# Antibody recognition of very short patch repair endonuclease

Target, very short patch repair endonuclease: MDKLTPEQRHKNMQAVKSKDSKIELLLRQELWKRGLRYRKNTKSVFGHPDIAFIGKKVAVFCDSEFWHGYDWERRKTDIKSNKDFWISKIERNMARDREVNEYLSAHGWKVLRFWGKQIEKDAAGCADIIEDEVMGNG

Starting antibody Fv: VH: EVQLVQSGAEVKKPGSSVKVSCKASGGDSGGVGFSWVRQAPGQGLEWMGGIFLVILTANYAQKFQGRVTITADESTSTAYMELSSLRSEDTAVYYCARHDLLLKQAASWGQGTLVTVSS VL: NFMLTQPHSVSESPGKTVTISCTRSSGRFRKVSLYWYQQRPGSAPTTVIYHADKRPSGVPDRFSGSIDSSSNSASLTISGLKTEDEADYYCQSGEGILRNIVFGGGTKLTVL

Here is the predicted structure of the unmutated complex.
Amino acid sequence: MDKLTPEQRHKNMQAVKSKDSKIELLLRQELWKRGLRYRKNTKSVFGHPDIAFIGKKVAVFCDSEFWHGYDWERRKTDIKSNKDFWISKIERNMARDREVNEYLSAHGWKVLRFWGKQIEKDAAGCADIIEDEVMGNG
Amino acid sequence: EVQLVQSGAEVKKPGSSVKVSCKASGGDSGGVGFSWVRQAPGQGLEWMGGIFLVILTANYAQKFQGRVTITADESTSTAYMELSSLRSEDTAVYYCARHDLLLKQAASWGQGTLVTVSS
Amino acid sequence: NFMLTQPHSVSESPGKTVTISCTRSSGRFRKVSLYWYQQRPGSAPTTVIYHADKRPSGVPDRFSGSIDSSSNSASLTISGLKTEDEADYYCQSGEGILRNIVFGGGTKLTVL
Repeated sequence: MDKLTPEQRHKNMQAVKSKDSKIELLLRQELWKRGLRYRKNTKSVFGHPDIAFIGKKVAVFCDSEFWHGYDWERRKTDIKSNKDFWISKIERNMARDREVNEYLSAHGWKVLRFWGKQIEKDAAGCADIIEDEVMGNG
Repeated sequence: EVQLVQSGAEVKKPGSSVKVSCKASGGDSGGVGFSWVRQAPGQGLEWMGGIFLVILTANYAQKFQGRVTITADESTSTAYMELSSLRSEDTAVYYCARHDLLLKQAASWGQGTLVTVSS
Repeated sequence: NFMLTQPHSVSESPGKTVTISCTRSSGRFRKVSLYWYQQRPGSAPTTVIYHADKRPSGVPDRFSGSIDSSSNSASLTISGLKTEDEADYYCQSGEGILRNIVFGGGTKLTVL
């Protein structure tokens, strides 16, 4: 069965969102252990980073492979149903990501983006990089 | 395992430019960026610059500022380094290295590209 | 800008332990930009230590890295020396990821 019903599509999207929340939590727990003070999901920063150190101008995004085009040229060819919808949706997200990166960088922000798999495999390593940007040049 | 394959050796005249490519393949591709490092005959390693893949921002060593351009194409997993106004002192092996967050599989190095600038 | 100073050469007998130093002229070492590379003649470098003290897969645990903040120096320690450890060793440090990266001059390790 290559086509999804609306109900199956909804269920699949809910499963993706639940996994993404667990990935963000893994990274936040590592930052918390280090005493790093951040704001989560702040709307006051352009692009709404998942984690922000506003005083240090460090923005962190935890990018879902599903929504943000991980391995996109290969995955684009693997989409079997509702191809135009999903390609349009994901490519719009990728364009938005570039816009956010450019805006934040032009305004003095350090932008860090981590794939969910990177966080799952080594959340402590991701946190090391974040800590270096936050605490460096102090 | 990420493998880096660089473009082939080049022989150049002084005053010209060279562009070296570095294509990444295989492994858990979660890299943070690419560095370009050169090594003149009998000499040590010298950092030229790098590109941070997340936002495609390049940083250059001061010595090469104005002569080097580093770019990347995420769709082909390829980084490029272009060095202009070549001199005989630019004769070296040029290496790319990819920095990955999944660091038990450490920064991978390309095989090197010999660039010879004949005076 | 800063410089990294390494001894030009070190030597030691098989089975013994050697330490190669890397002294930073100004500013402190940043964990995420401190690397050690091994280079055998005619070959590309390989990474033996990343993030100051971590080993990539396949690097023996007899390789270790450390920082001494009081002397502002990093060290690569190789215990149980083997003849295959004979190579050039380079330290690298920077001002962050892919920013103002500097290599040490390299240390030739001879195993006698």

The site combined a stretch of target strand, K110 to W115, with neighbouring helices. It offered nonpolar side chains at L112, F114 and I129, and acidic ones at D128, D132 and E133. In the starting design, the heavy-chain loops covered much of the nonpolar surface, while basic light-chain residues paired with the three acids. Residues are numbered sequentially along each chain, without an antibody numbering scheme.

All structures and binding changes described here were computed, and none was checked by experiment. Each variant carried one replacement and was compared with the parent, the best design up to that point.

## Contacts of CDR-L1 and CDR-H2

Replacing R with K at light-chain position 30 was predicted to weaken binding. The arginine had formed a salt bridge with target D132. Lysine kept the positive charge on a shorter side chain, but the variant could not be placed reliably on the target, so the cause remained unclear. The parent was kept.

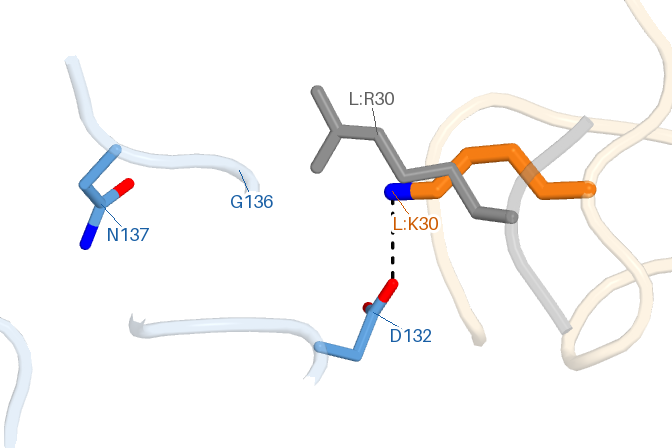
R to K at light-chain position 30, with the old side chain in gray, the new one in orange, and target D132, G136 and N137 in blue. These views use one predicted model apiece and draw its polar contacts as dashes; some don't hold up in repeat predictions, and the text doesn't count them.

Predicted binding was also reduced by V to E at heavy-chain position 54. Valine had rested against target R113 and made a backbone hydrogen bond to target N101. The glutamate variant gave no dependable model of the complex and was dropped. Repulsion from the nearby target D63 was one possible explanation.

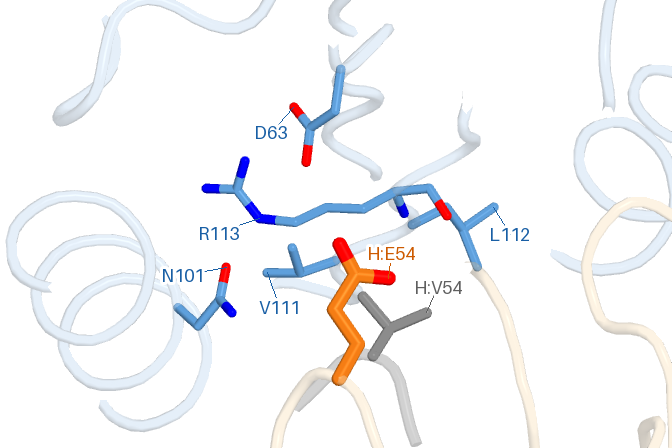
V to E at heavy-chain position 54, overlaid on the parent's pose, with target D63, N101 and R113.

## CDR-H1 and CDR-L1

With S to N at heavy-chain position 29, predicted binding was essentially unchanged. Serine had only grazed target Y70, whereas the larger asparagine packed against it. Meanwhile, heavy-chain I55 lost its contact with target V111. The gain and loss may have offset each other, and serine stayed.

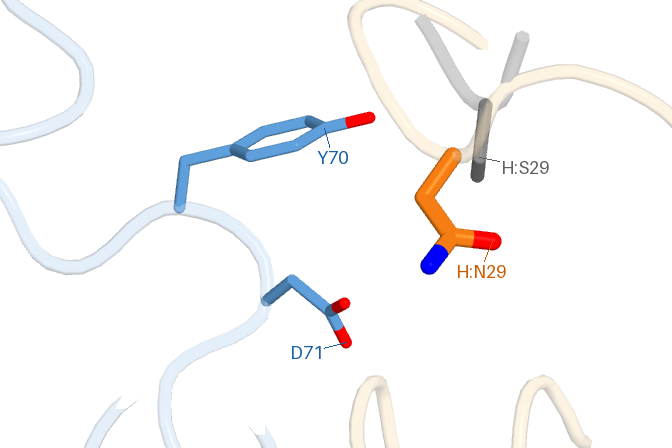
S to N at heavy-chain position 29, beside target Y70 and D71.

The replacement of V by Y at light-chain position 32 was predicted to weaken binding. Valine had fitted against D128, I129 and D132 on one face of a target helix. A tyrosine ring may have been too bulky there, although the modelled complex was too uncertain to show this. Valine was retained.

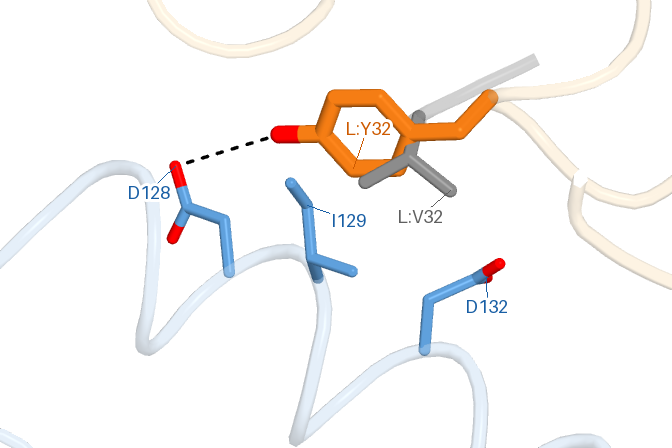
V to Y at light-chain position 32, with target D128, I129 and D132.

G to Y at heavy-chain position 31 was predicted to strengthen binding greatly. Glycine had made only glancing contact with target Q118. Tyrosine packed against target R113, F114 and I129 and formed a hydrogen bond to the R113 backbone. A ring tipped with a hydroxyl plausibly suited this spot, where nonpolar side chains lay beside an available strand backbone.

The antibody also shifted on the target. Heavy-chain L102 gained contacts with target G125, C126 and I129. Three interactions were lost: the salt bridge from heavy-chain D28 to target K121, the backbone hydrogen bond from heavy-chain G30 to target Q118, and the packing of heavy-chain S75 against target E73. The new contacts apparently outweighed these, and the variant became the parent.

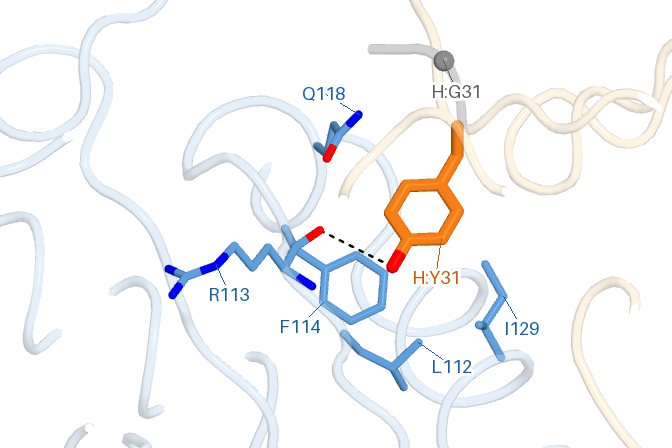
G to Y at heavy-chain position 31, with target R113, F114, Q118 and I129.

Changing R to G at light-chain position 30 improved predicted binding. In the shifted parent, arginine had lain against target D132 and M135 and hydrogen-bonded to the M135 backbone, without its earlier salt bridge. Glycine scarcely reached D132, but light-chain K31 and V32 each gained a backbone hydrogen bond to that residue, and V32 gained packing against target I129. Removing the long side chain, or freeing the backbone, may have let the loop settle onto the helix. Lysine, tried in the earlier parent, would have done neither. Glycine was carried forward.

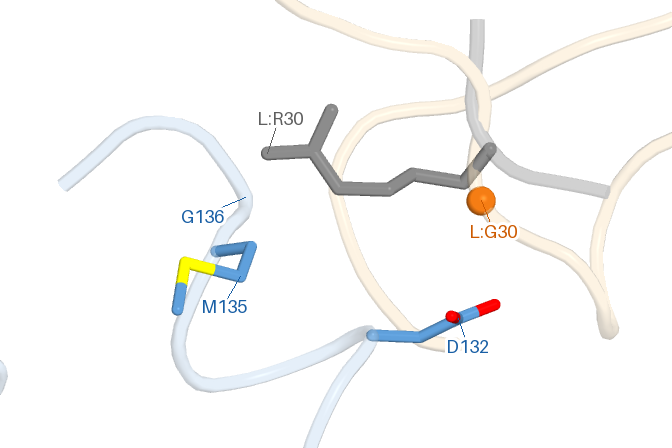
R to G at light-chain position 30, near target D132, M135 and G136.

## CDR-H3 and CDR-H2

L to I at heavy-chain position 102 reduced predicted binding. Leucine had touched target Q118, G125, C126 and I129. Isoleucine kept Q118 and I129 and reached F114, but lost G125 and C126. Since the two side chains are similar in size and hydrophobicity, the position of the branch probably mattered. Leucine remained.

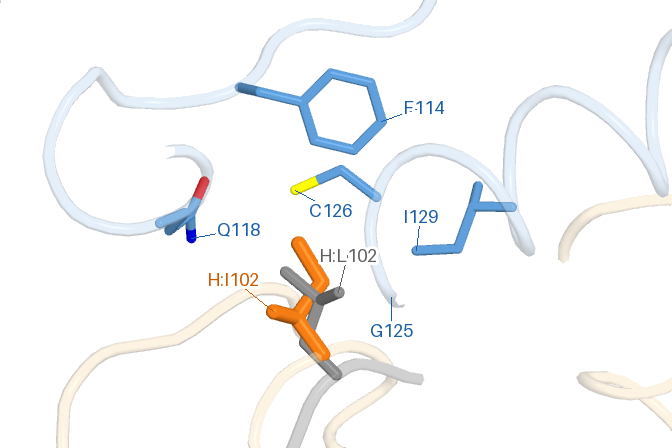
L to I at heavy-chain position 102, with target F114, Q118, G125, C126 and I129.

The variant with V to R at heavy-chain position 54 was predicted to bind more strongly. Valine had packed only against target R113. Arginine kept that contact, extended to target W115 and formed a salt bridge with target D63. Heavy-chain G30 and I55 gained backbone hydrogen bonds to target Q118 and N101, respectively, and I55 also met target L112, while heavy-chain Y31 lost its packing against R113.

These gains apparently outweighed the cost of a positive charge close to target R113. Pairing with D63 also offered a reason why arginine and glutamate had opposite effects. This variant became the parent.

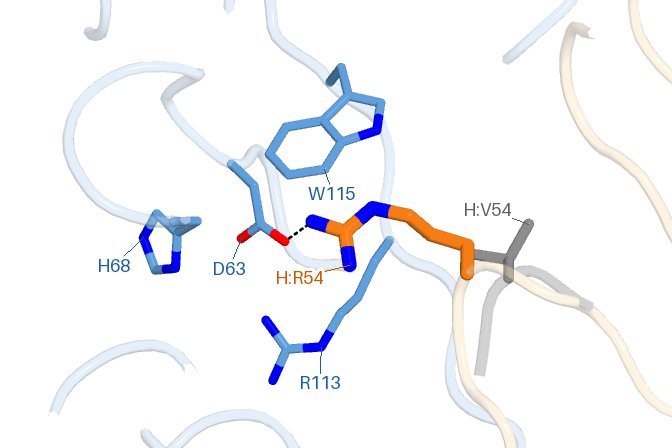
V to R at heavy-chain position 54, among target D63, H68, R113 and W115.

## Around target F114 and I129

V to L at light-chain position 32 left predicted binding about the same. Leucine preserved valine's packing against target I129 and D132 and its backbone hydrogen bond to D132. It added contact with target D128, but light-chain K31 lost its salt bridge to that residue. The position seemed to tolerate a slightly larger aliphatic group without benefit, and the parent was kept.

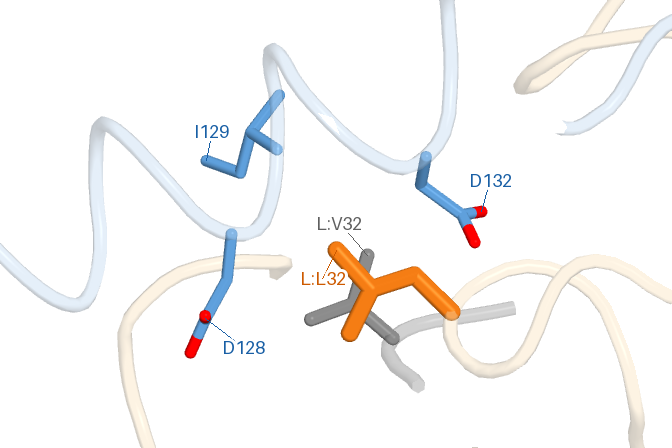
V to L at light-chain position 32, beside target D128, I129 and D132.

Predicted binding was reduced when Y was changed to N at heavy-chain position 31. Asparagine still hydrogen-bonded to the backbone of target R113 but lacked the ring's contacts with target F114 and I129. Heavy-chain G30, I55 and T57 each lost an interaction too. This suggested that the hydrogen bond alone was insufficient, and tyrosine stayed.

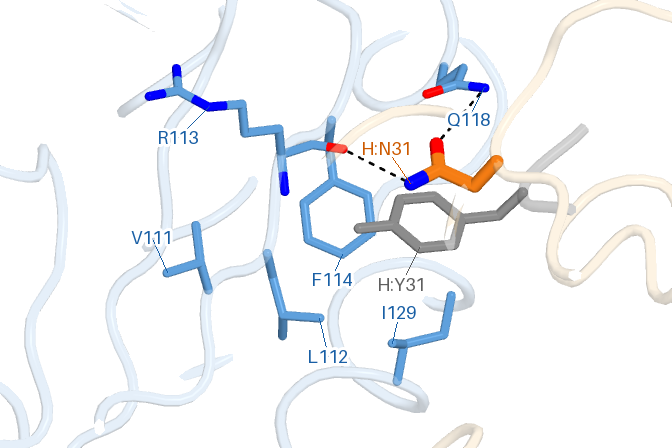
Y to N at heavy-chain position 31, with target R113, F114 and I129.

Y to I at the same heavy-chain position was likewise predicted to weaken binding. Isoleucine still touched target F114, but neither reached target I129 nor bonded to the R113 backbone. Heavy-chain I55 and T57 lost packing against target L112 and E102, respectively, although light-chain V32 gained contact with target D128. A shorter nonpolar group seemed to do only part of tyrosine's job, and it was not adopted.

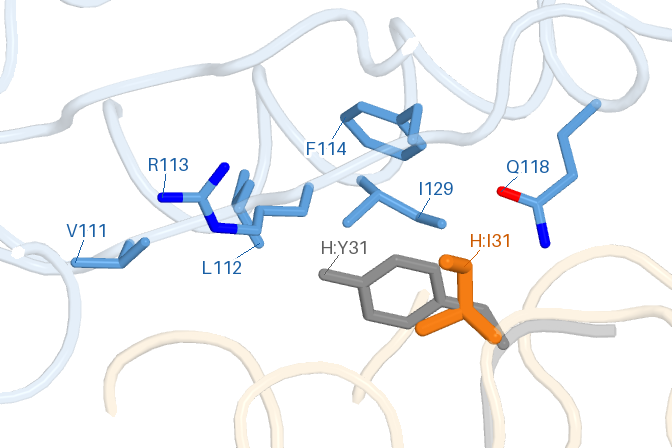
Y to I at heavy-chain position 31, with target L112, R113, F114 and I129.

Replacing I with L at light-chain position 97, in CDR-L3, made no appreciable difference to predicted binding. Both residues lay against target I129 and made a backbone hydrogen bond to target E133, and leucine also packed against E133. Light-chain K31 gained a salt bridge with target E131, while heavy-chain T57 lost contact with target N101. Either branching pattern appeared acceptable here, and isoleucine was retained.

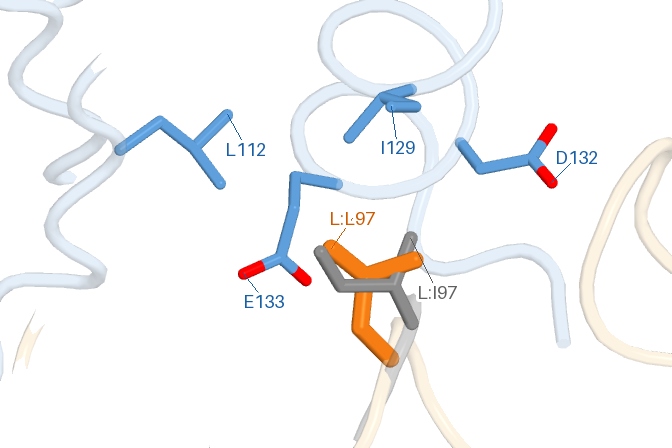
I to L at light-chain position 97, near target L112, I129, D132 and E133.

With Y to E at heavy-chain position 31, predicted binding was sharply reduced. Glutamate merely brushed target R113, F114 and W115, keeping neither tyrosine's packing nor its hydrogen bond. Heavy-chain G30 and I55 also lost their backbone hydrogen bonds to the target. The cost of stripping water from a carboxylate beside nonpolar residues may explain why it fared worse than asparagine or isoleucine. The parent stood.

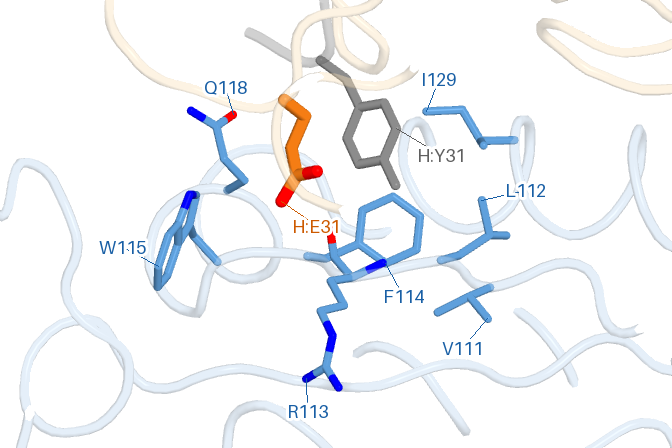
Y to E at heavy-chain position 31, with target R113, F114, W115 and I129.

L to I at heavy-chain position 102, now in the parent carrying heavy-chain R54, was again predicted to weaken binding. Isoleucine once more exchanged target G125 and C126 for F114. Light-chain K31 also lost its salt bridge with target D128, which light-chain V32 now touched. The repeated result supported a preference for leucine's shape, and leucine was kept.

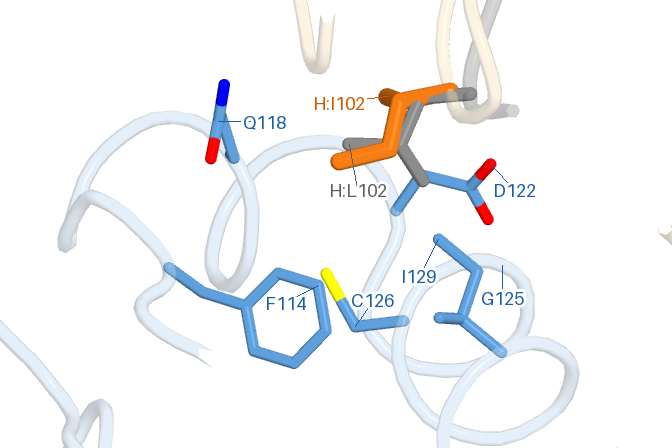
L to I at heavy-chain position 102, with target F114, Q118, D122, G125, C126 and I129.

## The interface as a whole

The best design combined G to Y at heavy-chain position 31, V to R at heavy-chain position 54 and R to G at light-chain position 30. Its predicted binding was greatly improved over the start, and its interface was modelled with confidence.

Final antibody Fv: VH: EVQLVQSGAEVKKPGSSVKVSCKASGGDSGYVGFSWVRQAPGQGLEWMGGIFLRILTANYAQKFQGRVTITADESTSTAYMELSSLRSEDTAVYYCARHDLLLKQAASWGQGTLVTVSS VL: NFMLTQPHSVSESPGKTVTISCTRSSGRFGKVSLYWYQQRPGSAPTTVIYHADKRPSGVPDRFSGSIDSSSNSASLTISGLKTEDEADYYCQSGEGILRNIVFGGGTKLTVL

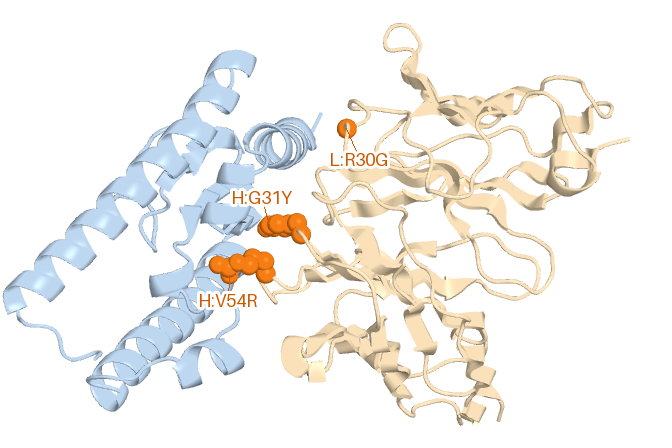
The final complex, with the target in pale blue, the antibody in pale orange and the side chains that differ from the start as orange spheres.

The predictions favored a nonpolar centre built around target F114 and I129. Heavy-chain position 31 did best with tyrosine, which covered both residues while bonding to the strand backbone, and heavy-chain position 102 with leucine, which reached target G125 and C126. Aliphatic residues on the light chain added to the cover of I129, with valine or leucine at position 32 and isoleucine or leucine at 97.

Around this centre, the models preferred arginine at heavy-chain position 54, paired with target D63, and glycine at light-chain position 30, with the adjacent backbone bonded to target D132. Heavy-chain I55, T57 and L101 supplied further packing, and light-chain K31 and R99 formed salt bridges with target D128 and E133, but these five positions were not varied.

The predictions argued against glycine, asparagine, isoleucine and especially glutamate at heavy-chain position 31, glutamate at heavy-chain 54, isoleucine at heavy-chain 102, tyrosine at light-chain 32, and long basic side chains at light-chain 30.